The starting design was a 63-residue minibinder resting against a bacterial BrnT family toxin. Nothing here was measured experimentally: all structures and binding effects are computational predictions.

Target sequence: MYNKLRIVFDPEKDKQNQIKHQGVSLIEAVDFDWCEAVYIKDKRRDYGEHRVIAFGILNNRLFVVVFVDRENERRVISLRKANFREVKRYAQT

Starting design: MSEEEKEEARKYIRKMFKKLGREPTEEDLEEFVEDVKLNPGKSLEKIAKIYLAQKPGVDPDQF

Computed backbone of the complex, before any changes:
């Protein structure tokens, strides 16, 4: 049985995301293809929490989502279009 | 994941690191195993290409 995770986010993080990432709002993560995404742990820093990076399709384009799961919620921290190298690696699979 | 599946994942990613001319650390191997656990039903190849592209100093055009 799959869980229907609630997508949540901090409104301030959403504002920052739109500024940094060409107006992309974190609310768009509700339409991200979580089922087919490829997941890796975010090991870039010690965030004090278990951040995960997902590579998957949104609006027919590859996106990159950083999130943390807690209980029945998926807290989205950032959402951006994948860069050319990421698209290339994803397509090769 | 069974211990056999974990060992297969370690062998796979070690081979991929060697194609890049690099020796993986034990931490690298275990990091990959953990990522495989996050991706049930996906091939080791698909996960490895994404995993390696995120490693510092890896040029994705090298593989």
């Amino acid at each position: 049985m799959y869980n229907k995770l609630r997508i949540v986010f901090d409104p301030e993080k959403d504002k920052q995301n739109q500024i940094k990432h060409q107006g992309v709002s974190l609310i768009e993560a509700v339409d991200f293809d979580w089922c087919e995404a490829v997941y890796i742990k975010d090991k870039r820093r010690d965030y004090g929490e278990h951040r995960v990076i997902a590579f998957g399709i949104l609006n027919n384009r590859l996106f990159v989502v950083v999130f943390v799961d807690r209980e029945n919620e998926r807290r989205v921290i950032s959402l951006r279009k994948a860069n050319f190298r990421e698209v290339k690696r994803y397509a090769q699979t | 994941m069974s211990e056999e599946e974990k060992e297969e994942a370690r062998k796979y990613i070690r081979k991929m690191f060697k194609k890049l001319g690099r020796e993986p650390t034990e931490e690298d191997l275990e990091e990959f195993v953990e990522d495989v656990k996050l991706n049930p039903g996906k091939s080791l190849e698909k996960i490895a290409k994404i995993y390696l592209a995120q490693k510092p100093g890896v040029d994705p055009d090298q593989f």

The binder's second helix and the following loop lay along a target strand, where binder Asp35, Asn39 and Lys42 hydrogen-bonded to the backbone of target Lys41, Tyr39 and Ala37, respectively. From the third helix, binder Ile50 reached a hydrophobic patch formed by target Val38, Ile40 and Phe55. The binder's tail lay beside a target helix bearing the positively charged Arg85, Lys88 and Arg89. Each new design was made by mutating the working design, meaning the best binder so far, and was compared with it.

The first design was Leu38Phe + Lys42Glu. Leu38, in the second helix, had packed against target Tyr39, Ile40 and Lys41, while Lys42 had touched target Val38 besides making its hydrogen bond. Predicted engagement of the target waned sharply. The binder could not be placed reliably, so neither the bulkier ring nor the reversed charge could be singled out.

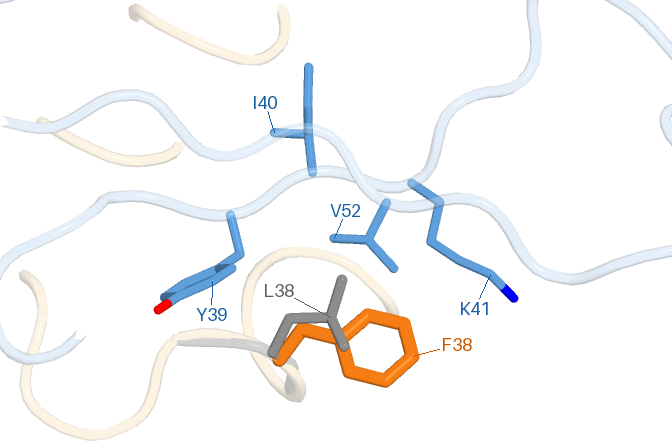
Leu38Phe laid onto the earlier pose, with the old side chain gray, the new one orange, and target Tyr39, Ile40, Lys41 and Val52 blue. Each close-up shows one of several predicted models, with close polar atoms joined by dashes; the text follows the consensus of the predictions, so the two can differ.

Lys42Ile + Lys46Arg changed the same loop lysine along with third-helix Lys46, which had touched target Val38 and hydrogen-bonded to target Thr93. Predicted affinity went down steeply, and no dependable pose emerged. Arginine preserves the charge, so a branched residue in the loop may have been the greater disturbance, though neither mutation was tested alone.

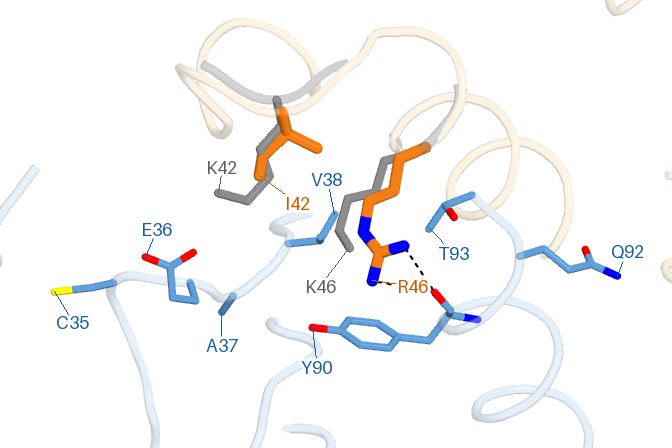
Lys42Ile + Lys46Arg near target Ala37, Val38 and Thr93.

In Asp35Asn + Ile50Leu, the old aspartate had rested on target Ile40, and the isoleucine had contacted the hydrophobic patch plus target Arg89 and Tyr90. Computed binding was stronger than that of the starting design, and this became the working design. Asn35 kept the packing and the hydrogen bond to the target Lys41 backbone, while Leu50 touched only the three patch residues. Elsewhere, binder Lys46 gained a hydrogen bond to the target Tyr90 backbone, binder Asp61 gained a salt bridge with target Arg85, and some packing was lost. The binder may have settled more comfortably, but the credit could not be divided between the mutations.

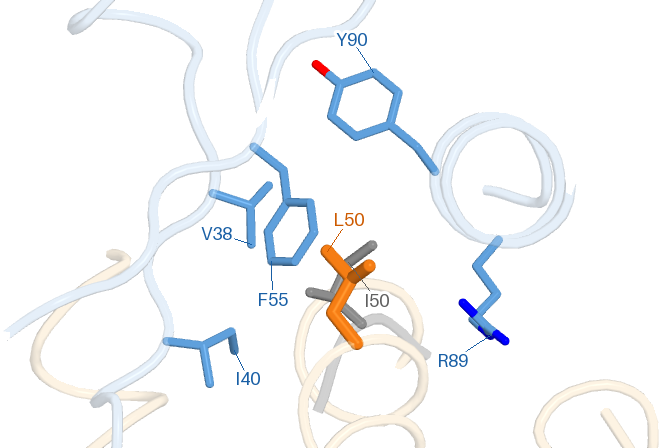
Ile50Leu among target Val38, Ile40, Phe55, Arg89 and Tyr90.

Asn39Ile + Gln54Val replaced two amides with branched hydrocarbons. Asn39 had packed against target Val38 and Tyr39, and third-helix Gln54 had grazed target Ile40, Arg44, Ile53 and Phe55. Scoring suggested much poorer binding. No trustworthy pose remained, but an isoleucine side chain cannot hydrogen-bond, so the link to the target Tyr39 backbone may have suffered.

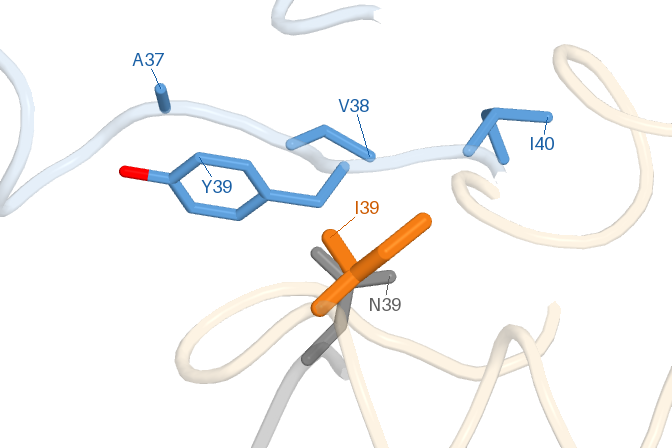
Asn39Ile laid onto the earlier pose beside target Val38 and Tyr39.

Next came Asn39Thr + Lys46Arg + Leu50Lys + Phe63Trp. The first three positions had held the target's strand, C-terminal end and hydrophobic patch, while Phe63 in the tail had brushed target Gln92. The predicted strength of binding shrank greatly. The binder adopted a different pose, with Thr39 against target Cys35, Arg46 salt-bridged to target Glu36, Lys50 beside that same glutamate, and Trp63 without a steady partner. Burying a charge is costly, which may explain why position 50 left the patch.

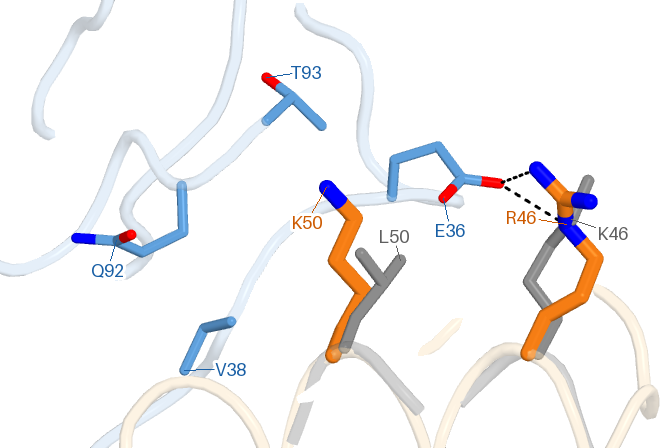
Leu50Lys + Lys46Arg near target Glu36, Val38 and Thr93, with the old binder laid onto the new pose.

Leu38Arg + Ile47Gln + Leu50Met + Pro60Thr altered the leucines on the strand and patch, an isoleucine lightly touching target Ile40, and a tail proline resting on target Arg89. The model indicated that this variant probably bound far worse. Its placement was uncertain. Making two hydrophobic helix positions polar could have disturbed either the interface or the binder's own fold.

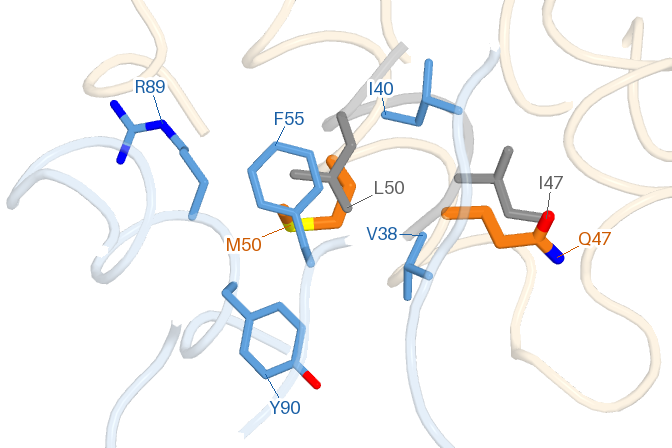
Leu50Met + Ile47Gln near target Val38, Ile40 and Phe55.

Leu50Thr + Gln54Arg changed the leucine covering the patch and the glutamine at its rim. Modelled engagement waned markedly. Thr50 still reached all three patch residues, and Arg54 touched target Phe55 and formed a salt bridge with target Glu86, but it also sat close to target Arg44 and Arg80. Repulsion between like charges, a smaller and more polar cover for the patch, or both may have outweighed the new bridge.

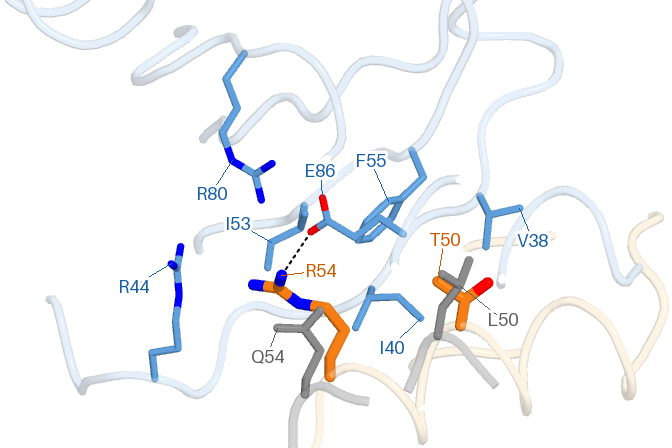
Leu50Thr + Gln54Arg with target Arg44, Phe55, Arg80 and Glu86.

Leu38Val + Asn39Phe + Lys46Ser + Gln54Met replaced two residues touching target Tyr39, the lysine bonded to target Tyr90, and the rim glutamine. Predicted affinity went down a long way. There was no reliable pose to explain why, although shortening two contacting side chains and removing the loop amide were plausible costs.

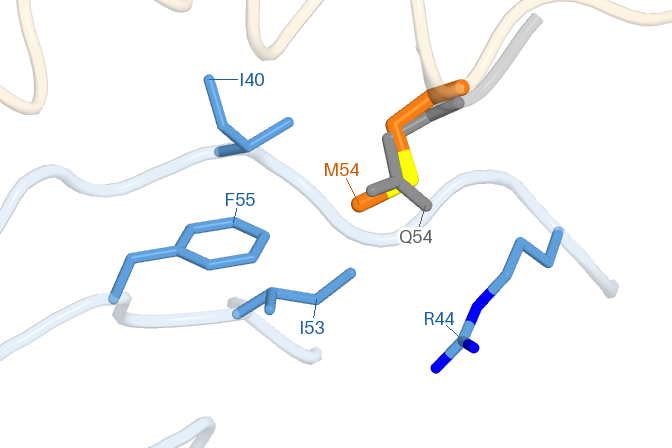
Gln54Met laid onto the earlier pose near target Ile40, Arg44, Ile53 and Phe55.

In Asn39Met + Leu50Val + Tyr51Ile + Pro60Glu, the old residues had, respectively, bonded to target Tyr39, covered the patch, skimmed target Ile40 and leaned on target Arg89. Scoring suggested far poorer binding, and the model found no convincing placement. Once again, the loop amide had been removed, this time alongside a shorter side chain over the patch. Either might have mattered.

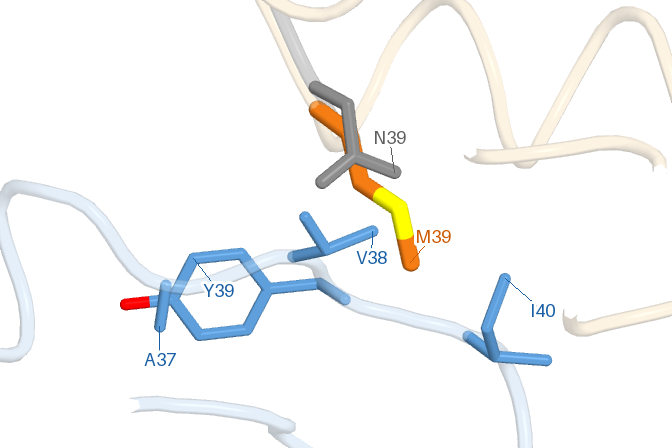
Asn39Met laid onto the earlier pose beside target Ala37, Val38, Tyr39 and Ile40.

Lys42Tyr + Leu50Asp + Pro60Gly + Asp61Glu changed the partners of target Ala37, the patch, target Arg89 and target Arg85, in that order. The computed strength of binding shrank drastically, leaving the contacts unresolved. On chemical grounds, aspartate was a likely culprit, since a hydrophobic surface offers a carboxylate nothing in exchange for the water it sheds.

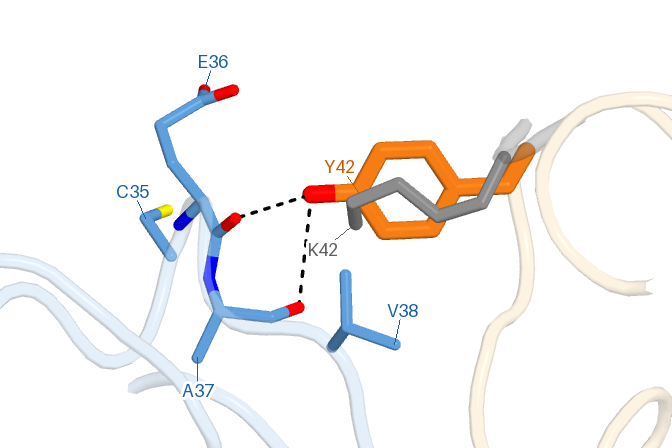
Lys42Tyr beside target Cys35, Glu36, Ala37 and Val38.

Glu31Phe + Asn39Tyr + Leu50Ile + Asp61Pro returned isoleucine to the patch and replaced the partners of target Tyr39 and Arg85. Glu31, in the second helix, had lacked a steady contact. By prediction, this variant probably bound much worse. No clear pose was obtained. The starting design had docked with Ile50, so that reversion alone seemed an incomplete explanation.

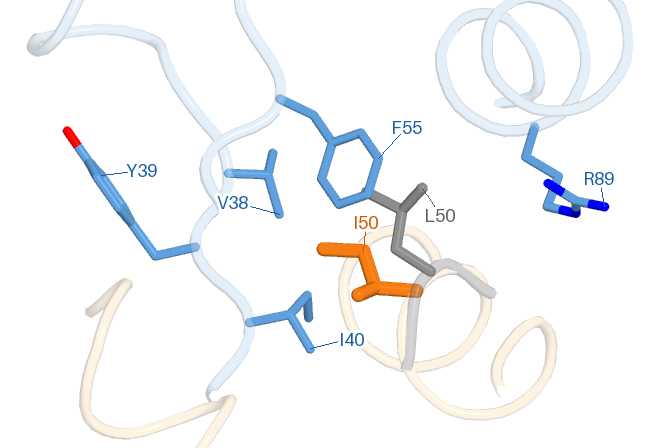
Leu50Ile laid onto the earlier pose near target Val38, Ile40 and Phe55.

Asp61Trp + Phe63Asn involved only the tail, where Asp61 had paired with target Arg85 and Phe63 had just reached target Gln92. Predicted engagement persisted essentially unchanged, and the working design was kept. Trp61 packed against target Arg85 and Lys88 and hydrogen-bonded to the former through its own backbone, while Asn63 only grazed that arginine. Binder Asp59 gained a salt bridge with target Arg89, suggesting that the tail could trade one set of contacts for another.

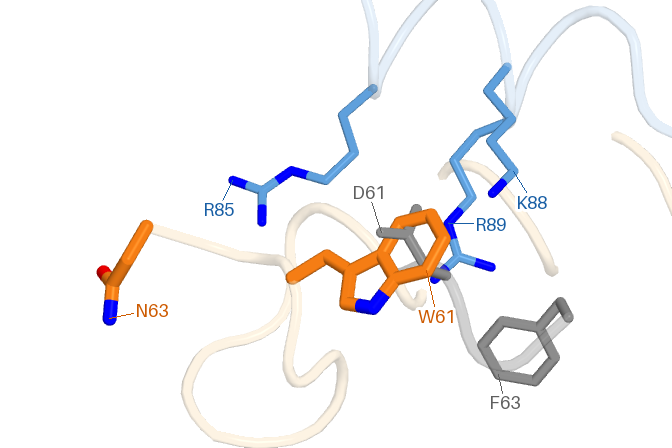
Asp61Trp + Phe63Asn near target Arg85, Lys88 and Arg89, with the old binder laid onto the new pose.

Glu34Arg + Pro60Gly + Asp61Ser + Phe63Tyr changed a second-helix glutamate salt-bridged to target Lys41, along with tail residues at target Arg89, Arg85 and Gln92. Binding was predicted to be far weaker than that of the working design. Arg34 scarcely reached target Lys41. The tail gathered at target Arg89, with Gly60 hydrogen-bonding through its backbone, Tyr63 packing and Ser61 brushing past. Because the Asp61 bridge had been replaceable in the previous design, charge reversal at position 34 was a reasonable suspect, though glycine may also have loosened the tail.

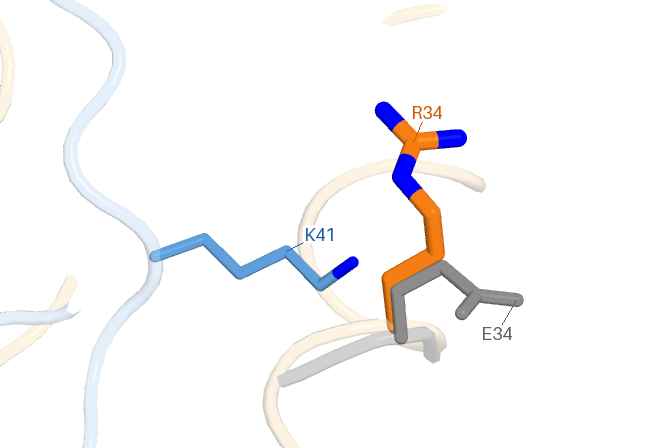
Glu34Arg beside target Lys41.

Asn35Val + Leu50Ile + Pro60Ile + Asp61Lys replaced the amide bonded to target Lys41, the patch leucine, and the tail partners of target Arg89 and Arg85. Scoring suggested much poorer binding, with no credible pose. Valine has no side-chain group to bond with the strand, and lysine would bring positive charge toward an already positive helix, so both were possible liabilities.

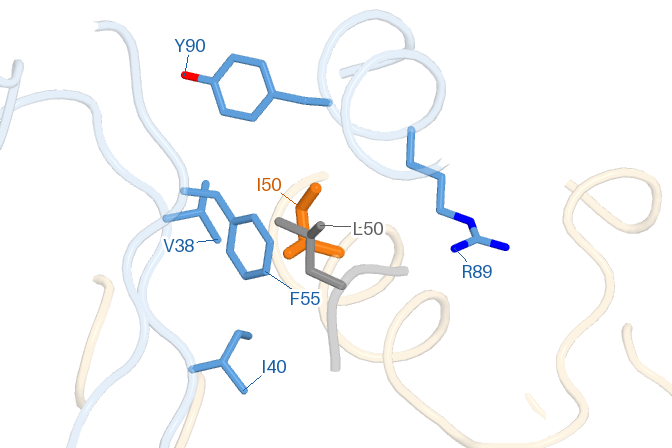
Leu50Ile among target Val38, Ile40, Phe55, Arg89 and Tyr90.

In Glu45Asp + Lys49Arg + Leu50Tyr + Asp61Glu, three mutations fell in the third helix. Glu45 had lacked a steady partner, Lys49 had hydrogen-bonded to target Gln92, and Leu50 had covered the patch, while Asp61 had paired with target Arg85. The predicted strength of binding grew, and all four mutations entered the working design. Tyr50 retained the patch and also reached target Arg89, Arg49 packed against target Thr93, Glu61 paired with target Lys88, and Asp45 remained free of the target. Binder Lys46 lost its bond to target Tyr90, and binder Asn39 its packing on target Val38. A broad aromatic ring may suit a hydrophobic patch bordered by arginine, although its contribution was not isolated.

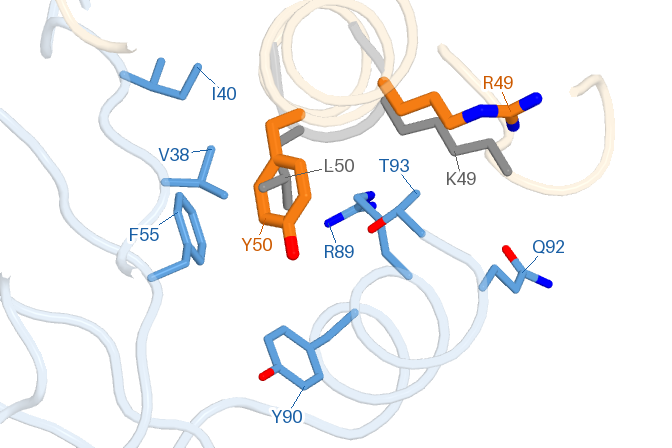
Leu50Tyr + Lys49Arg near target Val38, Ile40, Phe55, Arg89 and Thr93.

Leu38Tyr + Lys46Ser + Gln54Phe + Glu61Asp followed. Leu38 had touched target Tyr39 and Lys41, Lys46 had spanned target Val38 and Thr93, Gln54 had skirted the patch, and Glu61 had paired with target Lys88. This variant was computed to bind far worse. Tyr38 added target Val52, and Phe54 packed against target Arg44, Ile53 and Phe55. However, Ser46 no longer reached target Val38, Asp61 made no salt bridge, and binder Ala53 lost target Arg89. The extra aromatic packing apparently did not repay those losses, or itself shifted the fit.

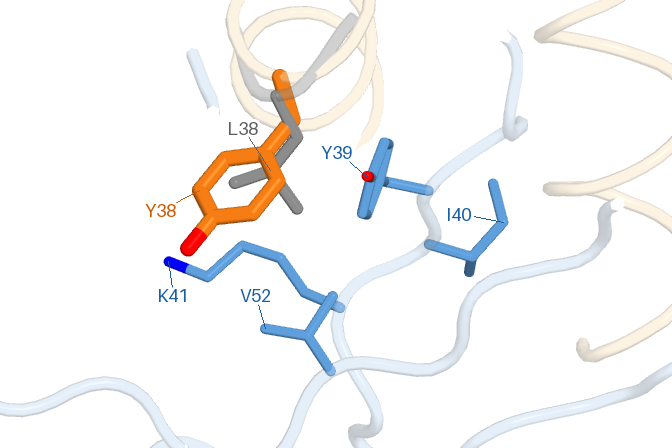
Leu38Tyr near target Tyr39, Ile40, Lys41 and Val52.

Asn35Lys + Gln54Lys replaced the amide bonded to the target Lys41 backbone and the one grazing target Ile40, Ile53 and Phe55. Predicted engagement waned severely, and the binder had no well-defined position. Two added positive charges near target Lys41, Lys43 and Arg44 may have been repelled, and the backbone bond may have been lost too.

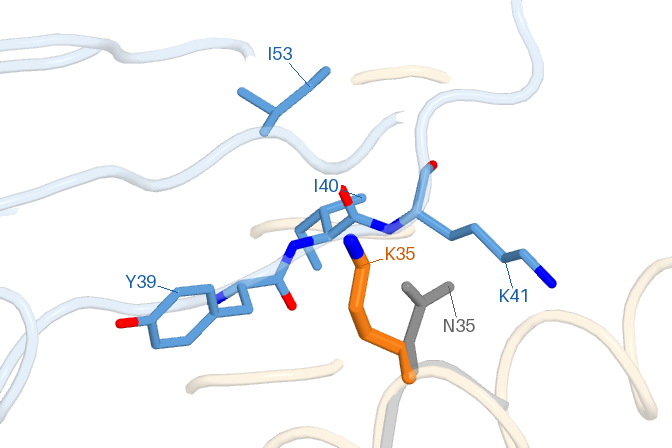
Asn35Lys laid onto the earlier pose near target Tyr39, Ile40, Lys41 and Ile53.

Glu31Leu + Glu61Asn removed two acids, one in faint contact with target Lys43 and one salt-bridged to target Lys88. Predicted affinity stayed about the same, so neither mutation was adopted. Leu31 packed against target Lys41 and Lys43, while Asn61 merely brushed target Arg85. Either the salt bridge was worth little, or packing against the lysines' hydrocarbon stems made up for it.

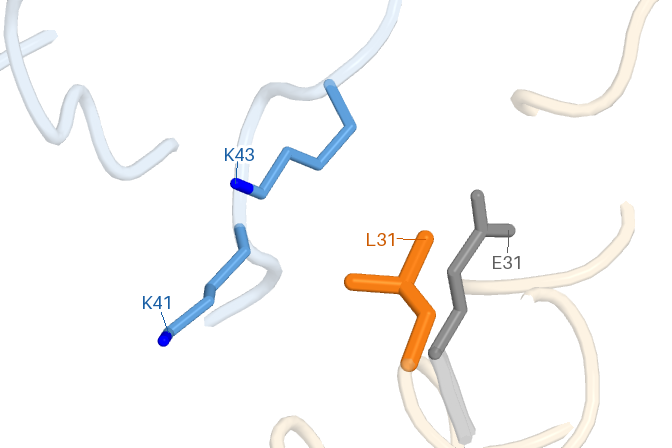
Glu31Leu beside target Lys41 and Lys43.

The best design overall carried Asp35Asn + Glu45Asp + Lys49Arg + Ile50Tyr + Asp61Glu relative to the start. It was predicted to bind far better than the starting design, with a confidently modelled interface.

Final design: MSEEEKEEARKYIRKMFKKLGREPTEEDLEEFVENVKLNPGKSLDKIARYYLAQKPGVDPEQF

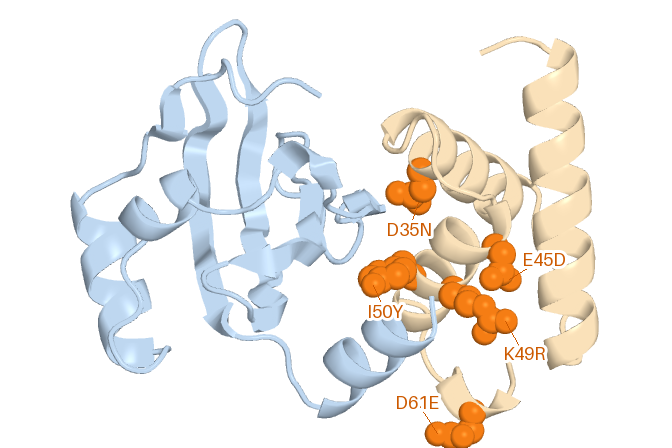
The final complex, with the target pale blue, the binder pale orange, and side chains that differ from the start as orange spheres.

The predictions favored a binder that held the target's strand while covering the neighboring hydrophobic patch. Along the strand, that meant binder Asn35, Asn39 and Lys42 making hydrogen bonds to the target backbone, Leu38 supplying aliphatic packing, and probably an acid at position 34 near target Lys41. Over target Val38, Ile40 and Phe55, it meant a large, uncharged side chain at binder position 50, with leucine and then tyrosine appearing in the improved designs. The long side chains of binder Lys46 and Arg49 reached target Thr93, and the small Ala53 fitted against target Arg89. Binder positions 31, 61 and 63 were more forgiving: an acid at 61 complemented the target's basic helix but was replaceable.

The predictions disfavored designs that put small or charged residues on the patch, replaced the strand-binding asparagines, shortened binder Lys46, or added positive charge at binder positions 34, 35 or 54. Every design combined mutations, so these preferences remain inferences about individual positions, and added contacts alone did not guarantee better predicted binding.